# Mutating a minibinder against a treponemal ASCH domain protein

The starting design was a 94-residue minibinder set against an ASCH domain-containing protein from Treponema sp.

Target sequence: MTSDEYWQKFLKETGKDPGLKYHGEFQFGLGEEHDKSLSSLVLSGAKTAVTSSLYAFQIDMESVPKKGNYYILTDDKDSPLCVIHEINVTIMAFKDVTWEYARKEGEDQNIEQWRENHIEFFKDEAELMGYDFSEDMPVVFEEFEVVYK

Starting binder: KYFAPLRFFRDLSPKERQIRKELKKLLKEKGYLSRRSGGGPLYSREEIKEIAEELYKELRKDFPDLIDSDSESEERSKRIVYRFVFYALFFPPR

The two are predicted to dock like this:
Amino acid sequence: MTSDEYWQKFLKETGKDPGLKYHGEFQFGLGEEHDKSLSSLVLSGAKTAVTSSLYAFQIDMESVPKKGNYYILTDDKDSPLCVIHEINVTIMAFKDVTWEYARKEGEDQNIEQWRENHIEFFKDEAELMGYDFSEDMPVVFEEFEVVYK
Amino acid sequence: KYFAPLRFFRDLSPKERQIRKELKKLLKEKGYLSRRSGGGPLYSREEIKEIAEELYKELRKDFPDLIDSDSESEERSKRIVYRFVFYALFFPPR
Repeated sequence: MTSDEYWQKFLKETGKDPGLKYHGEFQFGLGEEHDKSLSSLVLSGAKTAVTSSLYAFQIDMESVPKKGNYYILTDDKDSPLCVIHEINVTIMAFKDVTWEYARKEGEDQNIEQWRENHIEFFKDEAELMGYDFSEDMPVVFEEFEVVYK
Repeated sequence: KYFAPLRFFRDLSPKERQIRKELKKLLKEKGYLSRRSGGGPLYSREEIKEIAEELYKELRKDFPDLIDSDSESEERSKRIVYRFVFYALFFPPR
């Protein structure tokens, strides 16, 4: 089933406006094991947020998601897994992410572990993409929910 | 414990989807994805860069139609390959 067909099924089954559009598709990485783990966290409701570098959006010339946007999460074969609805999007400094935010990502046990993992990730991403990581770096905090499986 | 930003894999073009497919195949064939770690990253930052460069060269050689020849498109293709390889190897299983 294509994403467009899946979207139409979602609209019909949930009684949404037939003219409503989704804003894109998402996929986790290339590794089967960890990609499936992240998808499972989203599908179970354990992961309802993600934190990204604002600089990465700017370098890729991609629009930051907005509250109310819809996305389709797909697997590594481009098959639809669920519809994601953006509940809120917050831009804040990396240093300002508290446990109240970070716990929603469903991946870490405490703010210290969350910070360690994200500092390591952002430093490597920064080198690959050509931006600079700092504690003041603006991050995009997306909160979302699964509204259809 | 790791994450992958959702927006980095949004609205991939047909060529970008094929690059992802061929990279996944190459990573598996070369044994990079079958390795397991008890924690932390499997590969150093330098190792990931070396693997990404190797795979980029192989794609350019074996699948030239996926890599446009103009300088802006080539640099974008390199960045996409490095990003896919980075996310595949930096985030070991939970």

The binder's N-terminal loop lay across target F26, F28, V50 and F121, while aromatic residues of its third helix rested on target L30, F121 and L128. Its lysines and arginines formed salt bridges with acidic target residues, including D60, D78, D124 and E142.

All structures and binding effects here were computed rather than measured. Each candidate carried binder mutations and was compared with the reference, the best design up to that point.

## 1. F90→L + R94→V

Our model estimated that F90→L + R94→V left binding about the same. In helix 3, F90 had covered target E120, F121 and D124, whereas the smaller leucine only grazed D124. The terminal R94 had merely brushed target S37, and valine found no steady partner. The reduced packing had no evident cost here, and the starting design remained the reference.

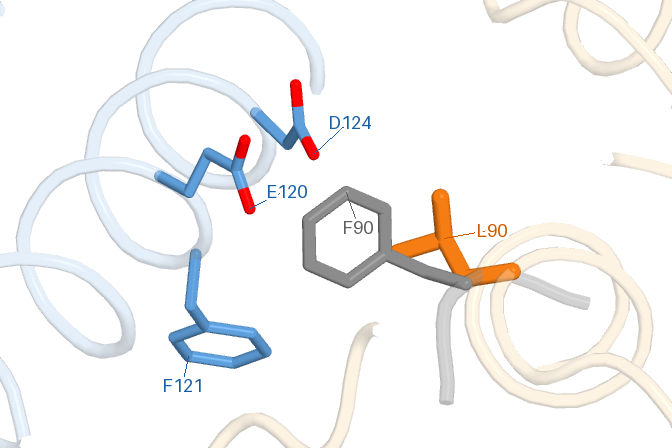
F90→L near target E120, F121 and D124, with the old side chain gray, the new one orange and target residues blue. Throughout, dashed lines are the polar contacts of just the one model drawn; the text counts only contacts that most of the models share.

## 2. R79→E + R94→L

The predicted affinity of R79→E + R94→L sank below that of the reference. R79, in helix 3, had formed a salt bridge with target D60, so glutamate plausibly replaced attraction with repulsion. The candidate could not be placed reliably on the target, leaving its contacts unknown, and it was discarded.

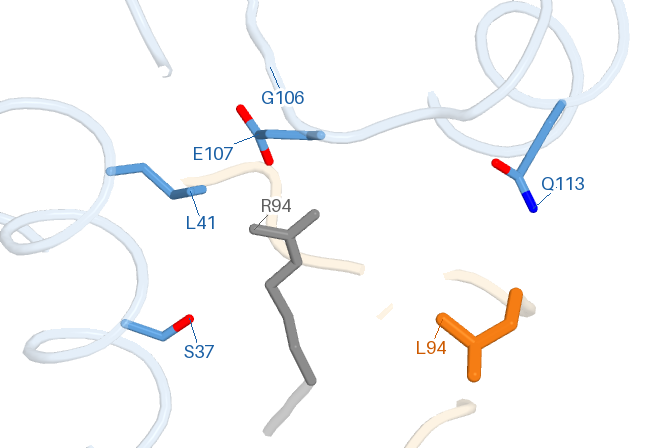
R94→L near target S37, L41 and E107, with the candidate laid onto the reference pose.

## 3. K1→R + L12→R

With K1→R + L12→R, the modelled interaction roughly kept the strength of the reference. K1 had hydrogen-bonded to target E107 and N117, but arginine only skimmed target H34. Loop residue 12, previously unengaged, gained a salt bridge to target E62. The pose shifted and other bridges were exchanged, so gains and losses may have cancelled. Neither mutation was kept.

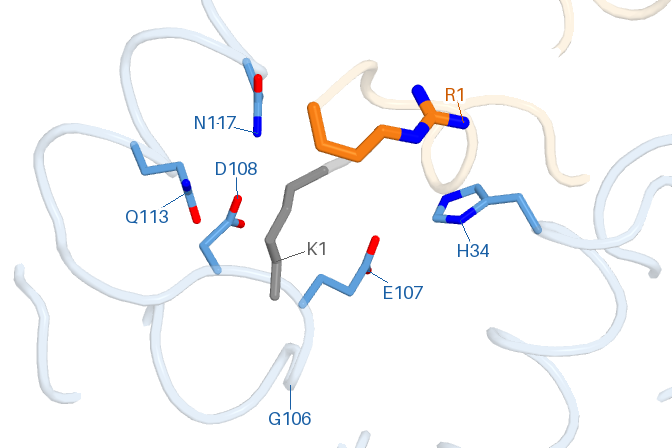
K1→R near target H34, E107 and N117.

## 4. F8→P + R20→K

The binder with F8→P + R20→K was expected to bind more avidly than the reference. F8 had lacked a steady contact, whereas proline nestled against target F26 and V50 and may also have stiffened the loop. In helix 1, K20 preserved the arginine's hydrogen bond to target Q27 and salt bridge to D78. The new nonpolar packing was a plausible cause, although neither mutation was tested alone. This candidate became the reference.

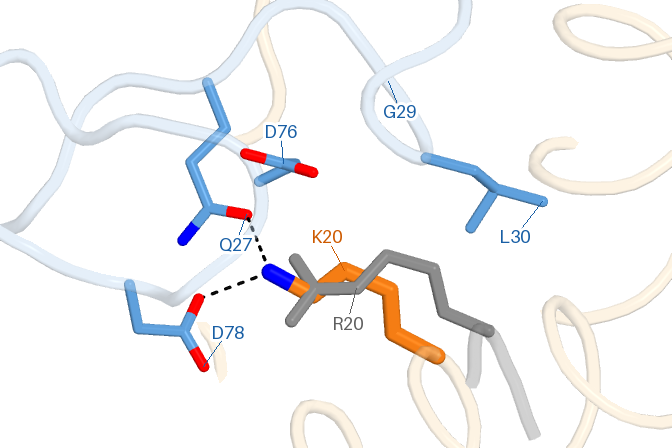
R20→K among target Q27, L30, D76 and D78.

## 5. R7→E + F84→V

In a word, the prediction for R7→E + F84→V was worse. In the reference, loop residue R7 lay against target F57 and bridged to D60 and E62. The pose shifted, and glutamate instead met target Q27 and G29. In helix 3, valine lost the packing of F84 on target L30. Either the acid near an acidic patch or the shorter side chain could have been responsible, and both were dropped.

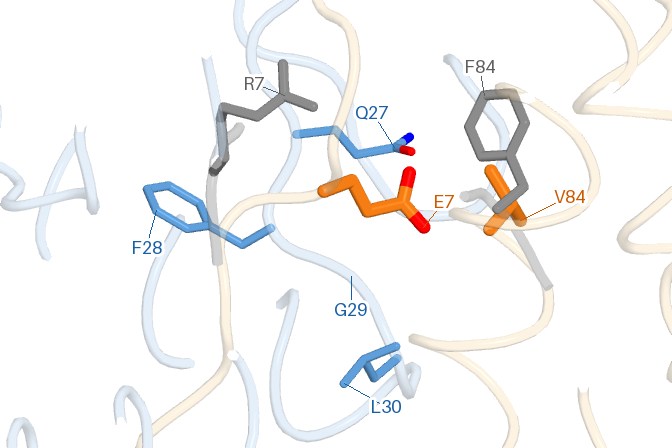
R7→E + F84→V near target Q27, G29 and L30, with the reference binder laid onto the new pose.

## 6. A4→L + R10→A

Our model estimated that A4→L + R10→A greatly diminished binding. Loop residue R10 had packed against target F26, P65 and Y71 and bridged to E86 and E142, roles that a methyl group could not fill. Leucine also added bulk where A4 had touched target F121. No trustworthy pose emerged to test either explanation, and the reference stood.

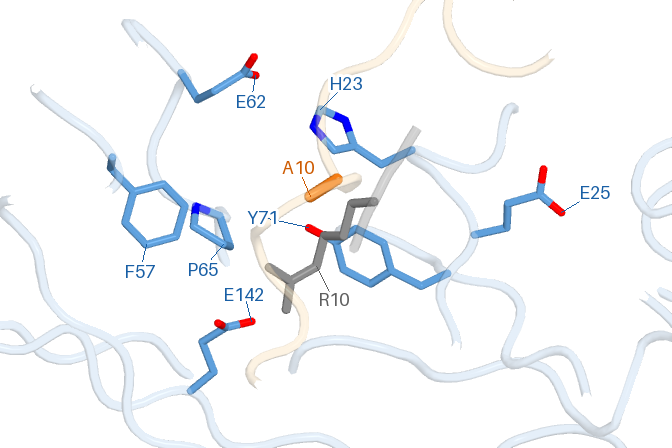
R10→A near target P65, Y71 and E142.

## 7. R83→K + F90→L

The affinity of R83→K + F90→L was predicted to fall below the reference. In helix 3, R83 had bridged to target D60 and E62, but lysine reached only D60. L90 packed on target D124 without covering E120 or F121. Since F90→L had been tolerated in candidate 1, suspicion fell on losing arginine's broad charged group, though the backgrounds differed. The candidate was set aside.

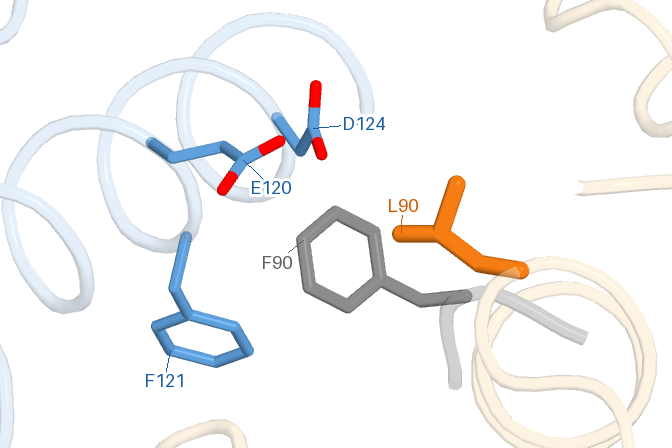
F90→L beside target E120, F121 and D124.

## 8. R79→K + R83→E

The computed interaction of R79→K + R83→E lost much strength against the reference. Both helix 3 arginines had paired with target D60. The binder adopted a different pose, with K79 unengaged and E83 against target L30. Reversing a charge beside target D60 and E62 probably disfavored the original placement. The reference was retained.

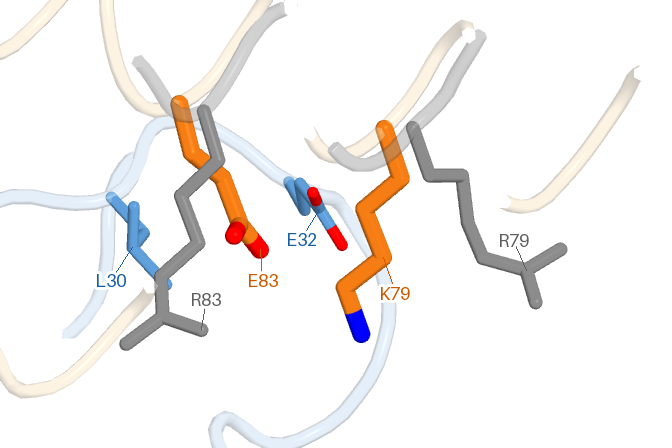
R79→K + R83→E near target L30 and E32, with the reference binder laid onto the new pose.

## 9. K21→R + R83→M

The binder with K21→R + R83→M was expected to bind less avidly than the reference. In helix 1, R21 turned a glancing contact with target D78 into a salt bridge. M83 traded the bridges to target D60 and E62 for packing on F121 and L128. These gains apparently could not make up for the lost arginine, and neither mutation was carried forward.

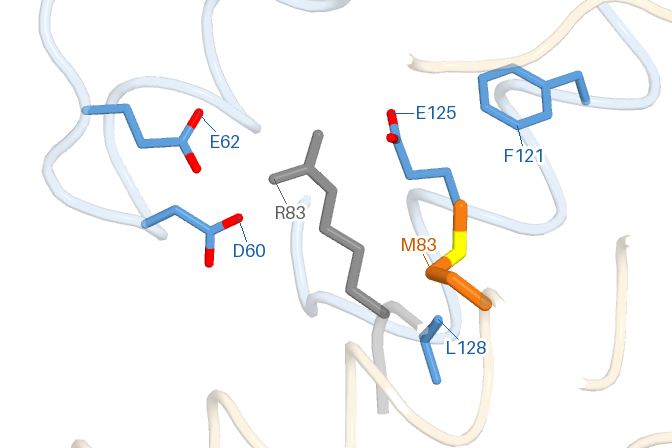
R83→M among target D60, E62, F121 and L128.

## 10. R7→K + F90→A

The prediction for R7→K + F90→A came to two words: much worse. K7 kept the arginine's packing and its bridge to target E62, losing the one to D60. A90 gave up all steady contact with the target helix bearing F121. Removing the ring seemed the larger change, although the pair could not be separated. The reference stayed in place.

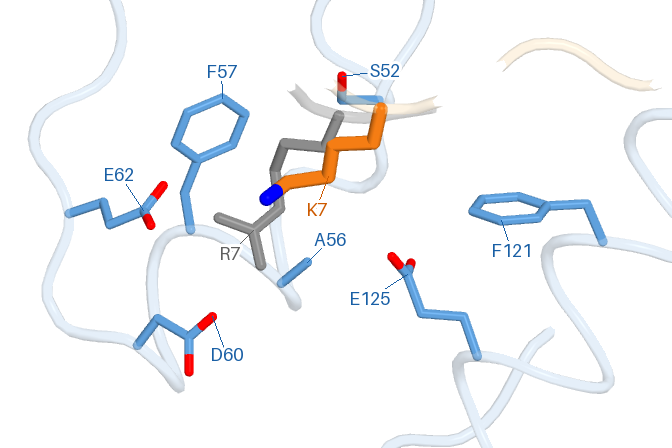
R7→K near target S52, F57, D60 and E62.

## 11. P5→K + F91→D

Our model estimated that P5→K + F91→D weakened binding. Loop residue P5 had packed on target H118, F121 and F122. Lysine lost F122 but added bridges to target E107 and D108. In the C-terminal loop, aspartate abandoned the contacts of F91 with target H34 and F121. The new bridges may have been too little to offset lost nonpolar packing, and the candidate was dropped.

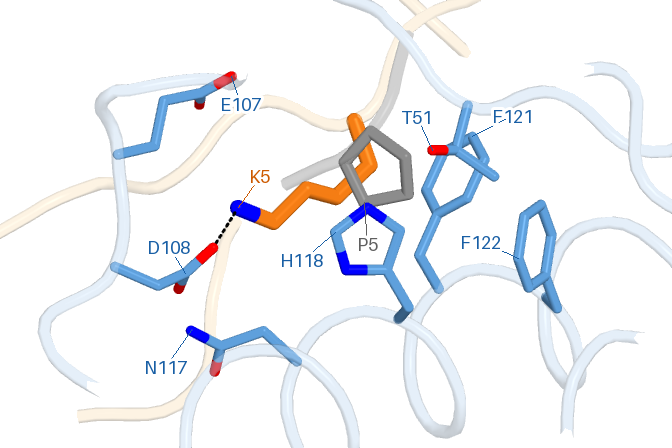
P5→K near target E107, D108, H118 and F121.

## 12. F3→Y + F91→Y

The predicted affinity of F3→Y + F91→Y rose above that of the reference. Y3 kept the loop's contacts with target S37 and E107 and extended them to L38 and L41. Y91 still lay on target H34, though no longer on F121. Tyrosine retains the ring while adding a hydroxyl, which may have suited these partly polar surroundings. Both mutations entered the new reference.

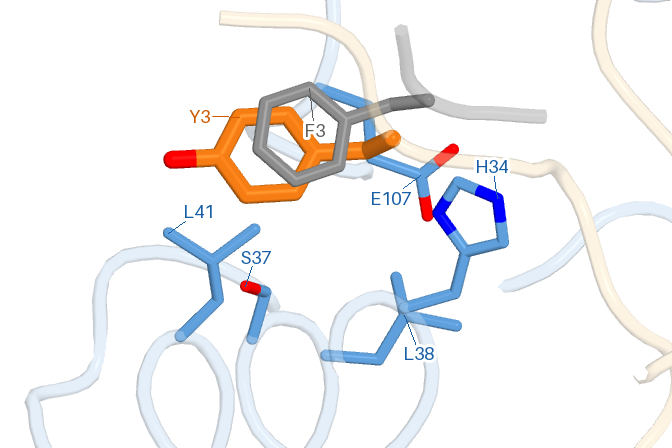
F3→Y among target S37, L38, L41 and E107.

## 13. R7→S + F9→I

With R7→S + F9→I, the modelled interaction gained strength over the reference. S7 gave up the arginine's salt bridges and settled on target F121, while binder R10 took over packing on target F57. I9 kept the backbone hydrogen bond to target Q27 but left F28 and G29. The lost contacts did not explain the gain, though smaller side chains perhaps let the loop seat better. This candidate became the reference.

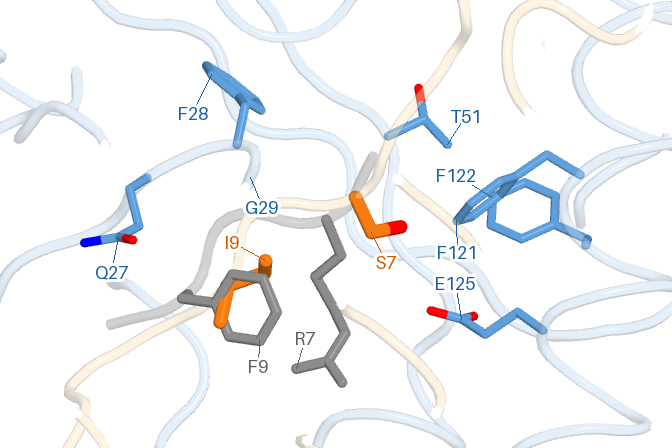
R7→S + F9→I near target Q27, F28, G29 and F121.

## 14. A4→P + D11→N

The binder with A4→P + D11→N was expected to bind about as avidly as the reference. P4 firmed up a faint contact with target H34. N11 preserved the hydrogen bonds to the backbone of target E25 and added one to E62. Meanwhile binder Y3 left target L41 and E107, possibly cancelling these gains. The mutations were not adopted.

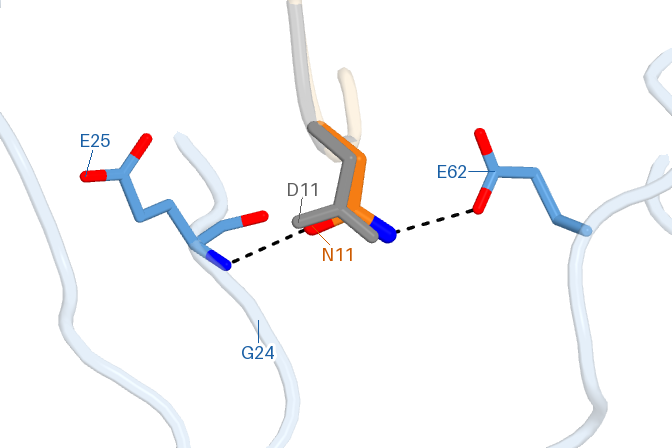
D11→N near target G24, E25 and E62.

## 15. R36→Q + F86→R

In short, the prediction for R36→Q + F86→R was far worse. Glutamine lost the salt bridge from loop residue R36 to target E32. In helix 3, R86 replaced aromatic packing on target D124 with a salt bridge. That bridge evidently could not compensate for the lost ring, the lost loop charge or both, and the reference was unchanged.

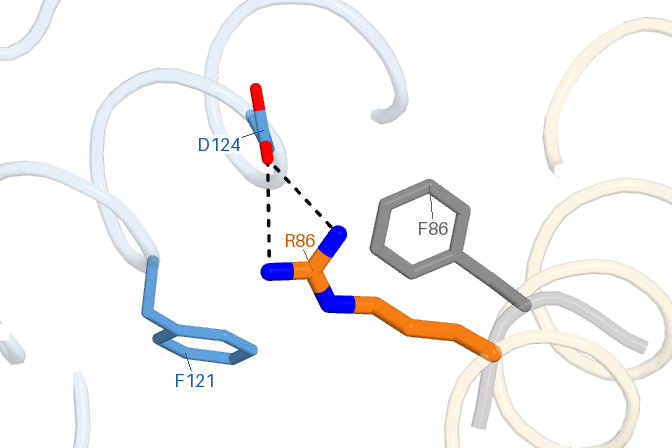
F86→R beside target F121 and D124.

## What the predictions favored

Candidate 13 was the best design overall, combining F3→Y + R7→S + F8→P + F9→I + R20→K + F91→Y. It had a confidently modelled interface and was predicted to bind far better than the start.

Final binder: KYYAPLSPIRDLSPKERQIKKELKKLLKEKGYLSRRSGGGPLYSREEIKEIAEELYKELRKDFPDLIDSDSESEERSKRIVYRFVFYALFYPPR

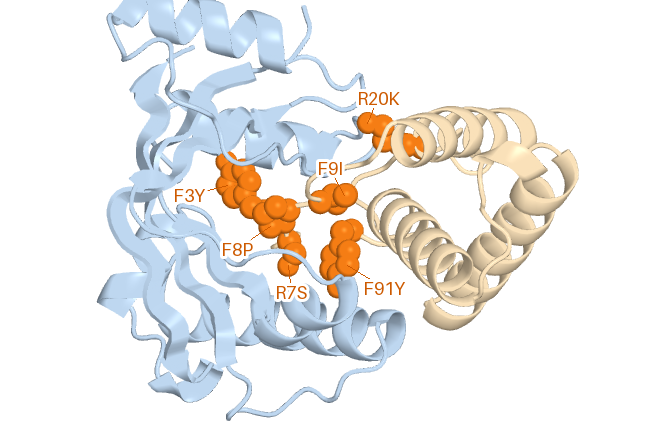
The final complex, with the target pale blue, the binder pale orange and side chains that differ from the start as orange spheres.

Because mutations came in pairs, preferences at single positions remained inferences. The predictions favored a closely fitted N-terminal loop, with tyrosine at binder position 3 against target S37 and L41, and prolines at 5 and 8 against target F121 and F26, respectively. Serine at 7 was favored alongside isoleucine at 9, whose backbone bonded to target Q27.

The acidic target surface favored arginine at binder positions 10, 79 and 83, which finally paired with target E142, D60 and E125, respectively, with lysine at 20 facing target D78. Aromatic residues at binder positions 84, 86 and 91 covered target L30, D124 and F121, and position 90 appeared to tolerate leucine better than alanine.

The predictions argued against acids at binder positions 7, 79, 83 and 91, against stripping away R10 or the helix 3 rings, and against counting on a new salt bridge to repay lost packing.